# An antibody Fv against a sulfurtransferase

The target is a sulfurtransferase from Pseudomonadota: MEIILDKNGHLIDKEAWNLQVANQLAQTDNLKLTKQHEQIILAVRAIFEETGDTPPMRLLIKVLRQQLDDSIDSRYLYRLFPDGPVRLCSKYAGLPKPKHCM

The starting design pairs heavy-chain and light-chain variable domains: VH: EVQLLESGPELVRLGASVKVSCKASGYDFEFYAMYWVKQSHGKSLEWIGYIFALFDSKSYNQKFKGKATLTVDKSSSTAFMHLNSLTSEDSAVYYCARGLYLLPLRPSMEYWGQGTSVTVSS VL: DIVMTQAAPSVPVTPGESVSISCRSSKSTSRNPLFQRVYWFLQRPGQSPQLLIYRVSNRSSGVPDRFSGSGSGTAFTLRISKVEAEDVGVYYCMQAHGRRYTFGGGTKLDVK

Numbering runs sequentially along each chain and follows no antibody scheme. The structures and all effects on binding come from a prediction model, so they are plausible estimates and not measurements.

The Fv sits on a largely helical face of the target. Heavy-chain CDR-H3 lies across target Leu42, Ala46, Ile47, Val63, Gln67 and Leu68, while CDR-H1 meets Lys62 through Gln67 and CDR-H2 gathers around Glu50. Light-chain CDR-L1 reaches target Trp17, Leu19 and Leu42, and CDR-L3 meets Glu49 and Glu50. Each round makes substitutions in the template, the best design so far, and is compared with it.

Round 1. The heavy-chain substitutions are Ser57 to Ala, Leu100 to Pro and Arg106 to Leu. Ser57 hydrogen-bonds to target Glu50, Leu100 rests against target Gln67, and Arg106 hydrogen-bonds to the Gln67 backbone. Predicted affinity is much lower. None of the replacements keeps a steady contact, and removing hydrogen-bond donors at both ends of the site is a plausible cause.

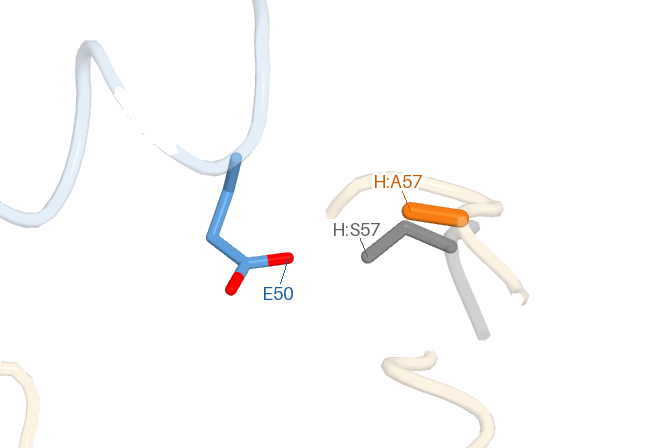
Heavy-chain Ser57 to Ala beside target Glu50, with the old side chain gray, the new one orange and the target blue. Dashes in these pictures mark polar contacts in a single prediction; the text follows the consensus of the predictions, so the two can differ.

Round 2. Heavy-chain Asp28 to Asn, Phe31 to Gln and Tyr101 to Gln are combined. Asp28 touches target Gln66, Phe31 covers target Lys62, Val63 and Gln66, and Tyr101 lies against target Ala46 and Glu50. The predicted loss is large, and the model cannot place the Fv reliably. Glutamine may be a poor stand-in for the broad face of Phe31, though no substitution is tested alone.

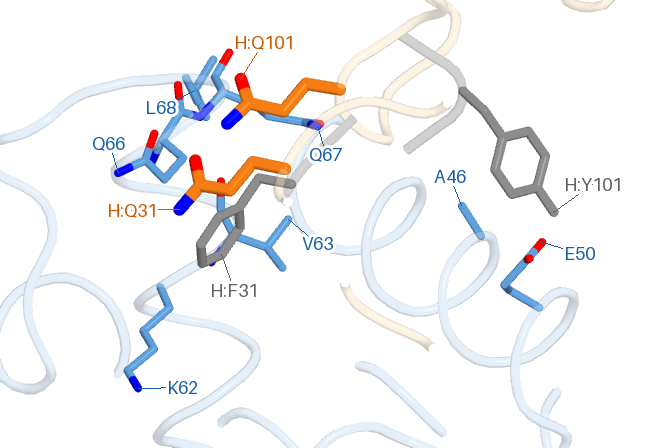
Heavy-chain Phe31 to Gln and Tyr101 to Gln, overlaid on the earlier pose near target Ala46, Glu50, Val63 and Gln66.

Round 3. Heavy-chain Phe31 to Leu and Ser57 to Gly accompany Leu102 to Phe and Leu103 to Gly. The first pair alters contacts described above; Leu102 sits among target Ala46, Ile47, Val63 and Gln67, and Leu103 touches target Gln67 and Leu68. The set is predicted to diminish binding sharply. No dependable pose emerges, perhaps because the glycines remove interacting side chains and loosen their loops.

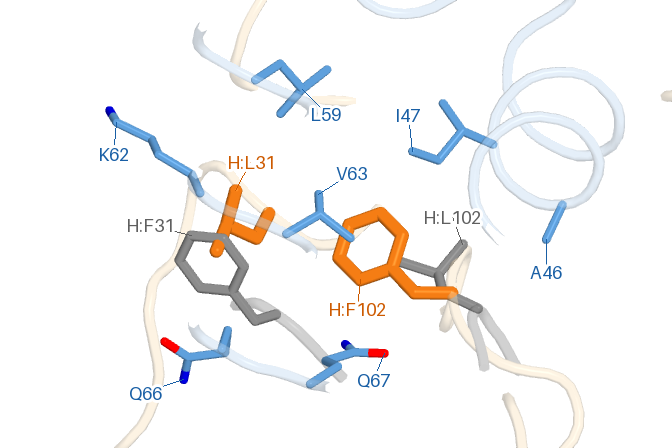
Heavy-chain Leu102 to Phe and Phe31 to Leu near target Ala46, Ile47, Lys62, Val63 and Gln67.

Round 4. This round makes heavy-chain Phe52 to His, Tyr101 to Gly, Leu105 to Phe and Arg106 to Leu. Phe52 and Tyr101 flank target Glu50, Leu105 meets target Leu42, and Arg106 bonds to the target backbone at Gln67. The combination is predicted to be strongly deleterious. The pose becomes uncertain, so thinner packing around Glu50 is only a possible explanation.

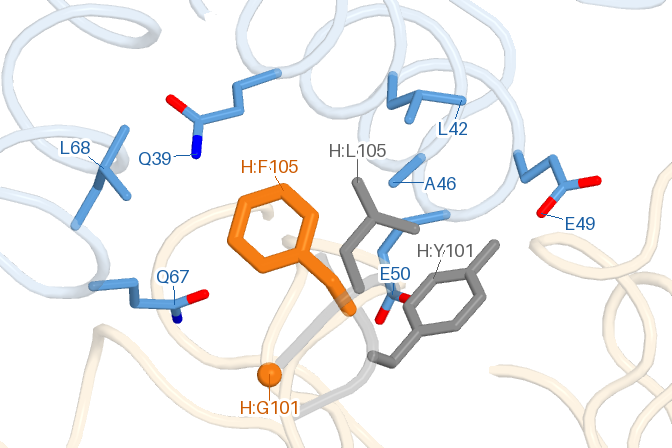
Heavy-chain Leu105 to Phe and Tyr101 to Gly near target Gln39, Leu42, Ala46 and Glu50.

Round 5. Heavy-chain Asp28 to Ser, Phe31 to Ile and Leu105 to Val join light-chain Asn32 to Ser. Asp28 and Phe31 meet target Gln66, Leu105 meets target Leu42, and Asn32 grazes target Asn18 and Leu19. Predicted affinity falls steeply, and no convincing placement is found. Smaller, β-branched side chains may cover the target less well than the ones they replace.

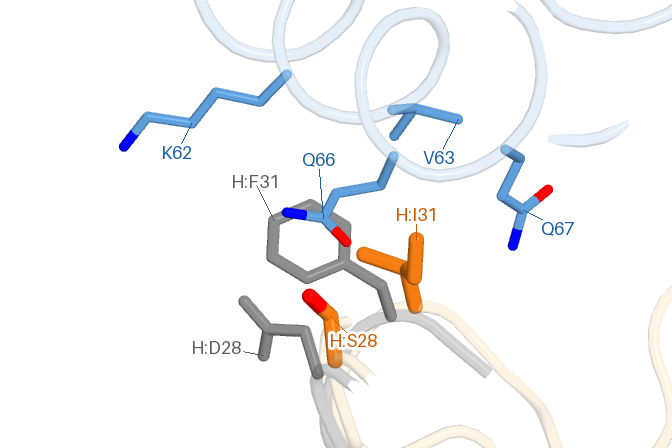
Heavy-chain Phe31 to Ile and Asp28 to Ser, overlaid on the earlier pose near target Lys62, Val63, Gln66 and Gln67.

Round 6. The only substitution is light-chain Gly98 to Asp, at a CDR-L3 position with no steady target contact. A large predicted loss follows, with no trustworthy pose. Contacts do not explain it, although in this template the added negative charge might be unwelcome near the target's acidic Glu49 and Glu50.

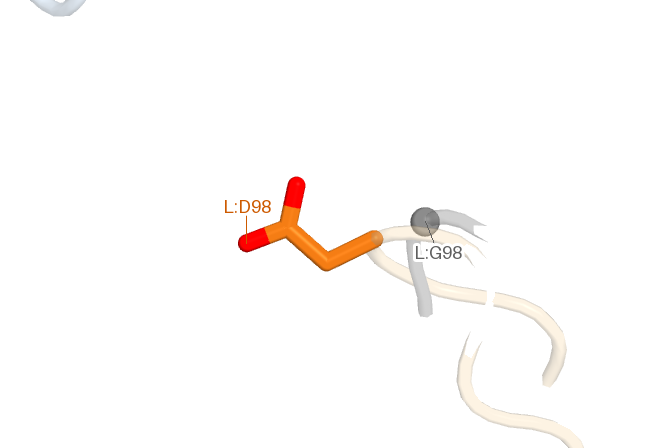
Light-chain Gly98 to Asp, overlaid on the earlier pose, with no target residue close enough to draw.

Round 7. Heavy-chain Leu105 to Phe comes with light-chain Asn32 to Asp, Leu34 to Gly and Ala96 to Lys. Leu105 touches target Leu42, Asn32 and Leu34 lie by target Leu19, and Ala96 has no steady partner. Together they are predicted to boost binding, and all enter the template. Phe105 spans target Gln39 and Leu42, and Lys96 forms a salt bridge with target Glu49, while Asp32 stays marginal and Gly34 loses contact. The wider ring and complementary charge may outweigh packing lost here and in CDR-H1 and CDR-H2, but their shares cannot be separated.

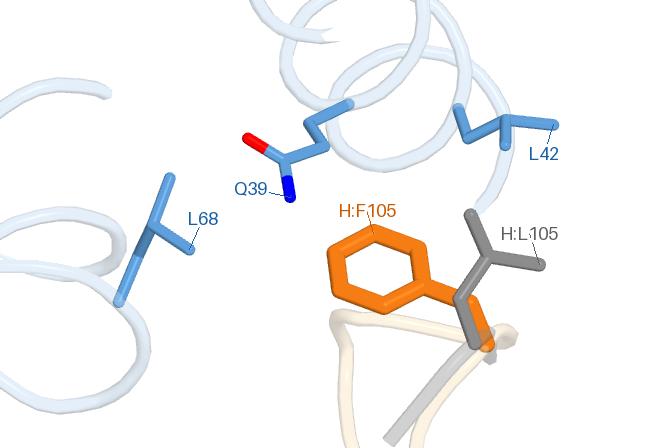
Heavy-chain Leu105 to Phe beside target Gln39, Leu42 and Leu68.

Round 8. Heavy-chain Leu54 to Phe is paired with light-chain Asp32 to Thr and Gly98 to Ile. The old residues only brush the target: Leu54 at Leu59 and Val63, Asp32 at Asn18 and Leu19, and Gly98 at Glu49. Predicted affinity is far lower. Phe54 now rests on target Leu59 and Lys62 and Thr32 on target Leu19, while Ile98 finds no partner. The added packing leaves the result unexplained.

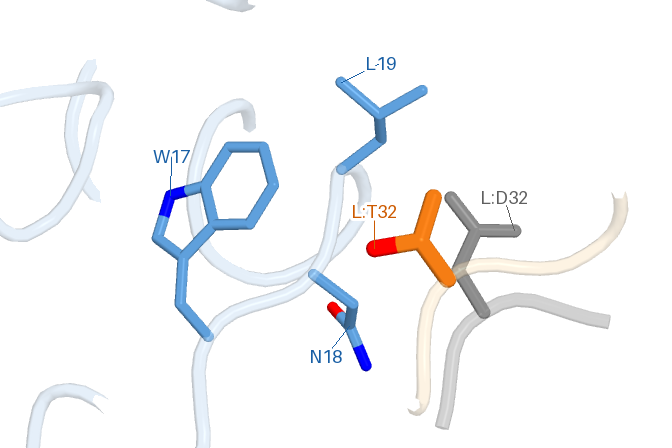
Light-chain Asp32 to Thr beside target Trp17, Asn18 and Leu19.

Round 9. The substitutions are heavy-chain Lys58 to Ile and Arg106 to Leu, with light-chain Phe35 to Tyr and Gly98 to Asn. Lys58 has no steady contact, Phe35 lies on target Leu42, and Arg106 and Gly98 skim target Gln67 and Glu49, respectively. The set is predicted to be neutral and is not retained. Tyr35 keeps Leu42 and adds target Leu19, while the others remain peripheral. Arg106 has already lost its hydrogen bond in this template, which may make it easier to replace.

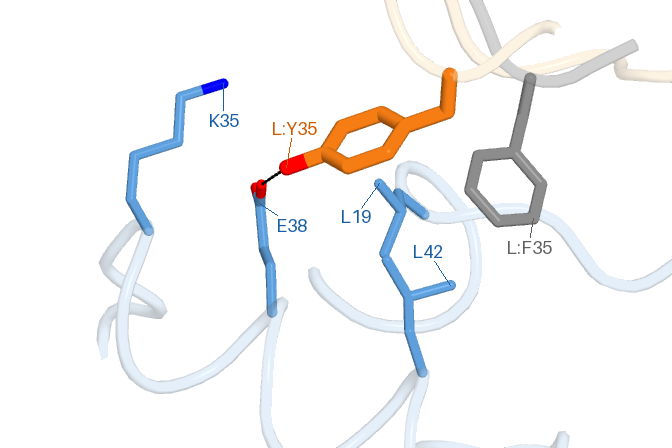
Light-chain Phe35 to Tyr among target Leu19, Lys35, Glu38 and Leu42.

Round 10. Heavy-chain Phe31 to Tyr, Tyr50 to Gly and Leu102 to Phe join light-chain Gly98 to Ser. Phe31 covers target Lys62 and Gln66, Tyr50 hydrogen-bonds to target Glu50, Leu102 meets target Ala46, Ile47 and Val63, and Gly98 skims target Glu49. Binding is predicted to diminish greatly. Phe102 adds contact with target Gln67, but Tyr31 loses a backbone bond there, and Ser98 stays marginal. Gly50 and heavy-chain Ser57 both let go of Glu50, a likely cost even though heavy-chain Tyr35 now bonds to it.

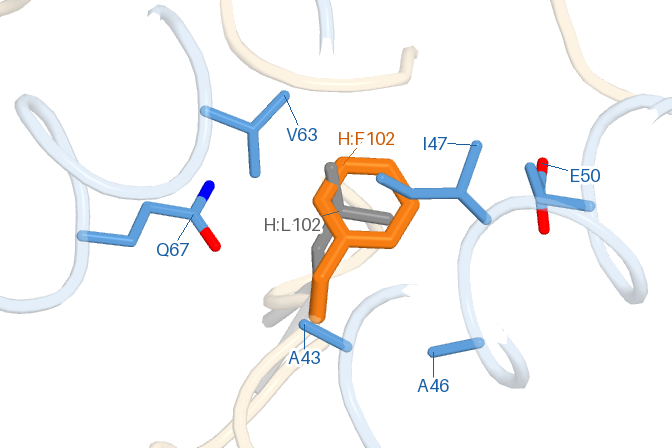
Heavy-chain Leu102 to Phe among target Ala46, Ile47, Val63 and Gln67.

Round 11. Heavy-chain Ser57 to Tyr, Pro104 to Leu and Arg106 to Ile are made together. Ser57 bonds to target Glu50, Pro104 sits against target Leu42, and Arg106 grazes target Gln67 and Leu68. The result is a large predicted loss. Tyr57 makes only glancing contact and the other replacements none, although light-chain Arg37 and Lys96 gain salt bridges. The missing serine bond and the loss of proline's hold on loop shape may both matter.

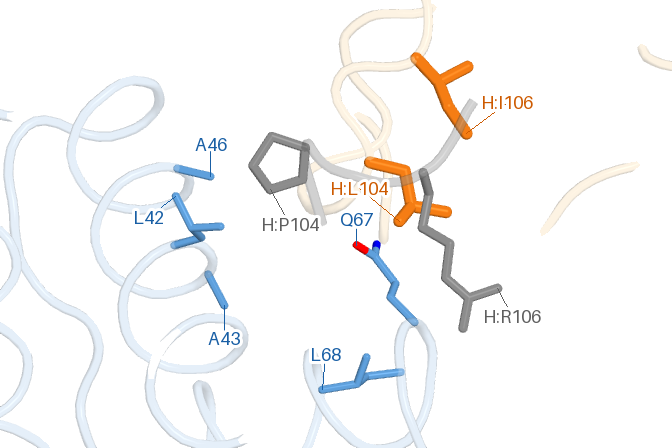
Heavy-chain Pro104 to Leu and Arg106 to Ile near target Leu42, Gln67 and Leu68.

Round 12. Heavy-chain Phe52 to His alone changes a ring that lies against target Glu50. It is predicted to be deleterious. His52 makes no steady contact, suggesting that a nonpolar ring against the glutamate's methylene groups suits this spot better than a smaller, polar one.

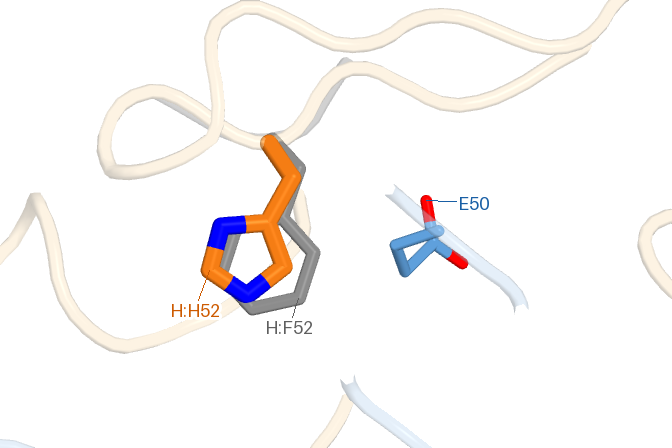
Heavy-chain Phe52 to His beside target Glu50.

Round 13. The heavy-chain substitutions are Lys58 to Ile, Tyr101 to Pro and Met109 to Glu. Tyr101 now only brushes target Gln67, and the others have no steady contact. Predicted affinity is higher, and this variant becomes the template. The new side chains add no contacts, but heavy-chain Glu30 gains a salt bridge to target Lys62 and heavy-chain Leu54 settles against target Leu59 and Lys62, while CDR-H3 gives up some packing. The effect seems indirect, possibly through proline stiffening that loop.

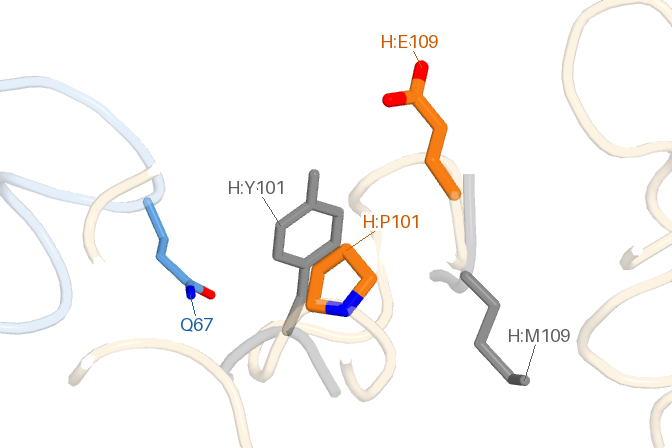
Heavy-chain Tyr101 to Pro and Met109 to Glu, with target Gln67.

Round 14. Heavy-chain Asp28 to Asn and Phe31 to Ser accompany Leu102 to Met and Phe105 to Met. On the target, Asp28 hydrogen-bonds to Gln66, Phe31 covers Lys62 and Gln66, Leu102 meets Ala46 and Val63, and Phe105 spans Gln39, Leu42 and Leu68. The set is predicted to be highly deleterious. Met105 keeps those partners, but Asn28 loses the hydrogen bond, Ser31 leaves Lys62, and Met102 trades Val63 for Ile47 and Glu50. A weaker grip on the helix bearing Lys62 is a plausible cause.

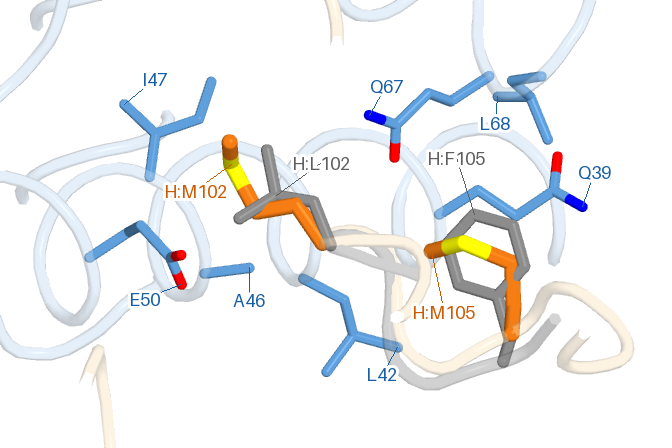
Heavy-chain Leu102 to Met and Phe105 to Met near target Gln39, Leu42, Ala46, Ile47 and Leu68.

Round 15. Heavy-chain Leu103 to Ile alters a residue that touches target Ala43 and Gln67 and bonds to the latter through its backbone. Predicted affinity is essentially unchanged, so the template keeps leucine. Ile103 gives up Ala43 but preserves both interactions with Gln67, which may be why the isomer is tolerated.

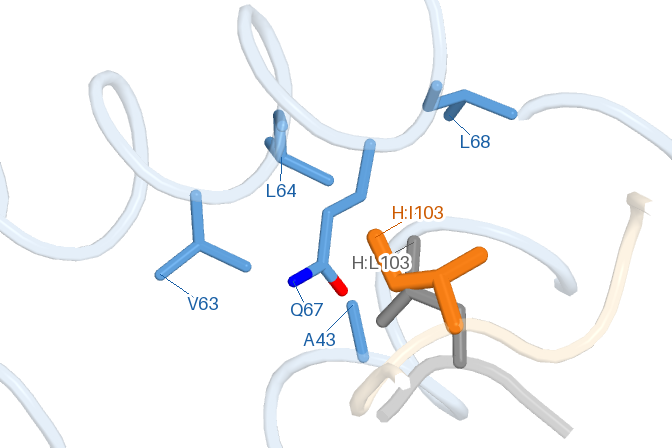
Heavy-chain Leu103 to Ile among target Ala43, Val63, Leu64, Gln67 and Leu68.

Round 16. Heavy-chain Leu103 to Ile returns with heavy-chain Phe105 to Leu and light-chain Asp32 to Asn. Leu103 meets target Ala43 and Gln67, Phe105 spans target Gln39, Leu42 and Leu68, and Asp32 touches target Asn18. The round is predicted to be neutral, and the template stands. Leu105 makes only slight contact, but Ile103 reaches target Leu64 and Asn32 bonds to the target backbone at Ala16 and Trp17, so the changes may cancel.

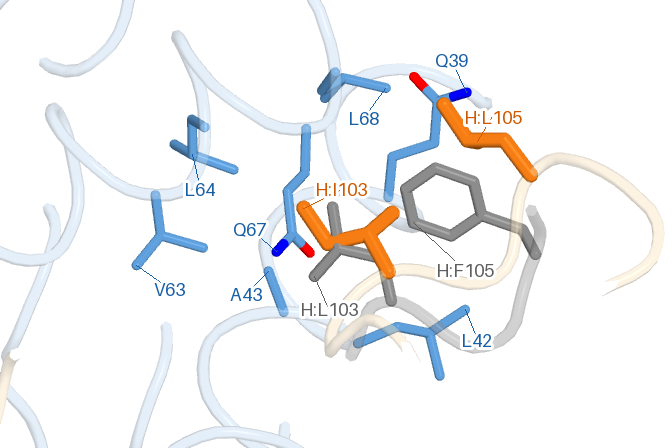
Heavy-chain Leu103 to Ile and Phe105 to Leu near target Gln39, Ala43, Leu64, Gln67 and Leu68.

Round 17. Light-chain Gly98 to Asp is made alone in the current template, where the glycine skims target Glu49. This is a predicted gain and is carried forward. Asp98 has no steady target contact, but light-chain Arg37 moves against Glu49 as light-chain Lys96 loses its salt bridge, and heavy-chain Tyr50 switches to the backbone of target Glu50. The reversal from round 6 shows a dependence on context; perhaps Lys96, absent then, balances the new charge.

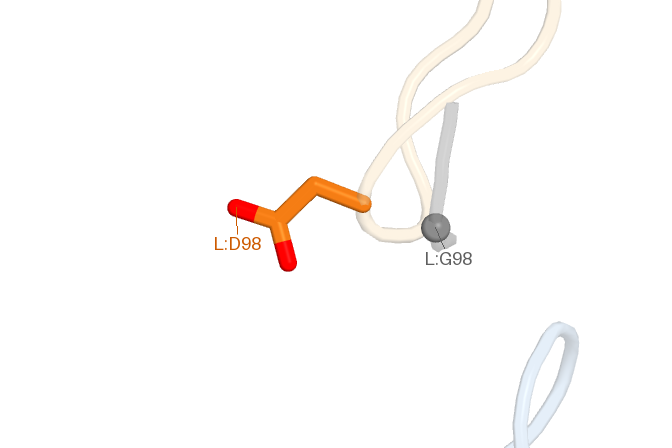
Light-chain Gly98 to Asp, with the old binder overlaid on the new pose and no target residue close enough to draw.

Round 18. Heavy-chain Leu103 to Ser joins light-chain Arg31 to Lys and Asp32 to Leu. Leu103 meets target Ala43 and Gln67, Arg31 forms a salt bridge with target Asp13 and lies along Glu15 and Ala16, and Asp32 hydrogen-bonds to target Asn18. Predicted affinity drops markedly. The pose shifts, and although Ser103 adds a hydrogen bond to Gln67, it leaves Ala43, while Lys31 and Leu32 disengage. Release of CDR-L1 probably contributes.

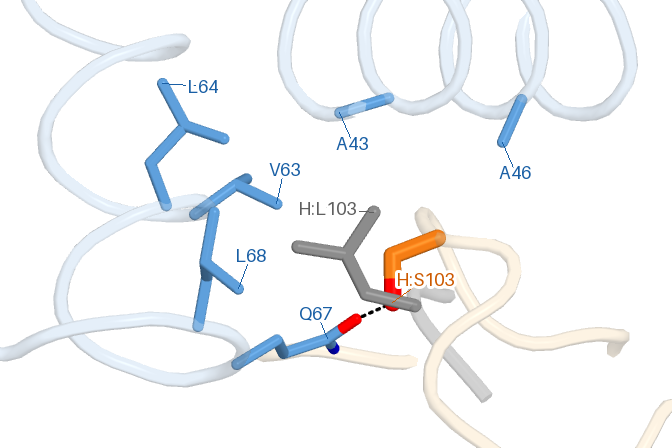
Heavy-chain Leu103 to Ser near target Ala43, Leu64, Gln67 and Leu68.

The best design overall comes from round 17 and includes the substitutions of rounds 7 and 13. Its interface is confidently modelled, and its predicted affinity is far higher than that of the starting design.

Its sequence is: VH: EVQLLESGPELVRLGASVKVSCKASGYDFEFYAMYWVKQSHGKSLEWIGYIFALFDSISYNQKFKGKATLTVDKSSSTAFMHLNSLTSEDSAVYYCARGLPLLPFRPSEEYWGQGTSVTVSS VL: DIVMTQAAPSVPVTPGESVSISCRSSKSTSRDPGFQRVYWFLQRPGQSPQLLIYRVSNRSSGVPDRFSGSGSGTAFTLRISKVEAEDVGVYYCMQKHDRRYTFGGGTKLDVK

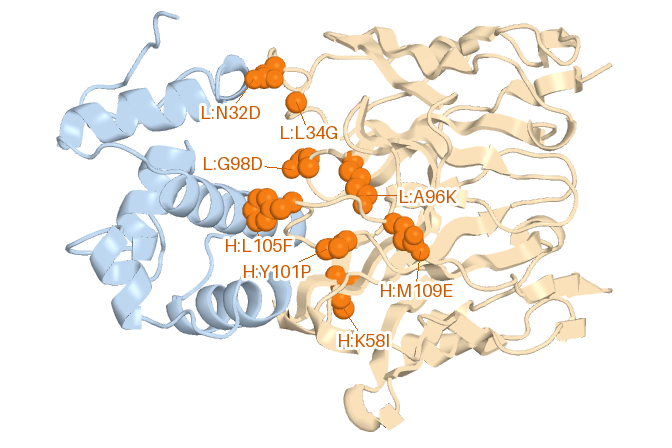
The final complex, with the target pale blue, the binder pale orange and side chains that differ from the start as orange spheres.

The predictions favor nonpolar side chains across the target's helical face. Heavy-chain Leu102 covers target Ala46 and Val63, and heavy-chain position 103 accepts Leu or Ile, with both positions bonding to target Gln67 through their backbones. Heavy-chain Phe105 meets target Gln39 and Leu68, heavy-chain Phe55 meets target Ile47 and Leu59, and light-chain Phe35, or Tyr, covers target Leu42. Heavy-chain Phe31 lies on target Lys62 and Gln66, and every variant replacing it carries a large predicted loss, though always alongside other substitutions.

Around target Glu50, the predictions favor the nonpolar ring of heavy-chain Phe52 and the hydroxyls of heavy-chain Tyr50 and Ser57. At the rim they favor polar complements: heavy-chain Glu30 for target Lys62, light-chain Arg37 for target Glu49 and Glu50, light-chain Arg31 for target Asp13, and light-chain Asp32 or Asn32 near target Asn18. They disfavor His at heavy-chain position 52 and, less certainly, Gly or Ser at heavy-chain position 103 and removal of heavy-chain Pro104. Residues without direct contact, such as light-chain Asp98, are best judged in the template at hand.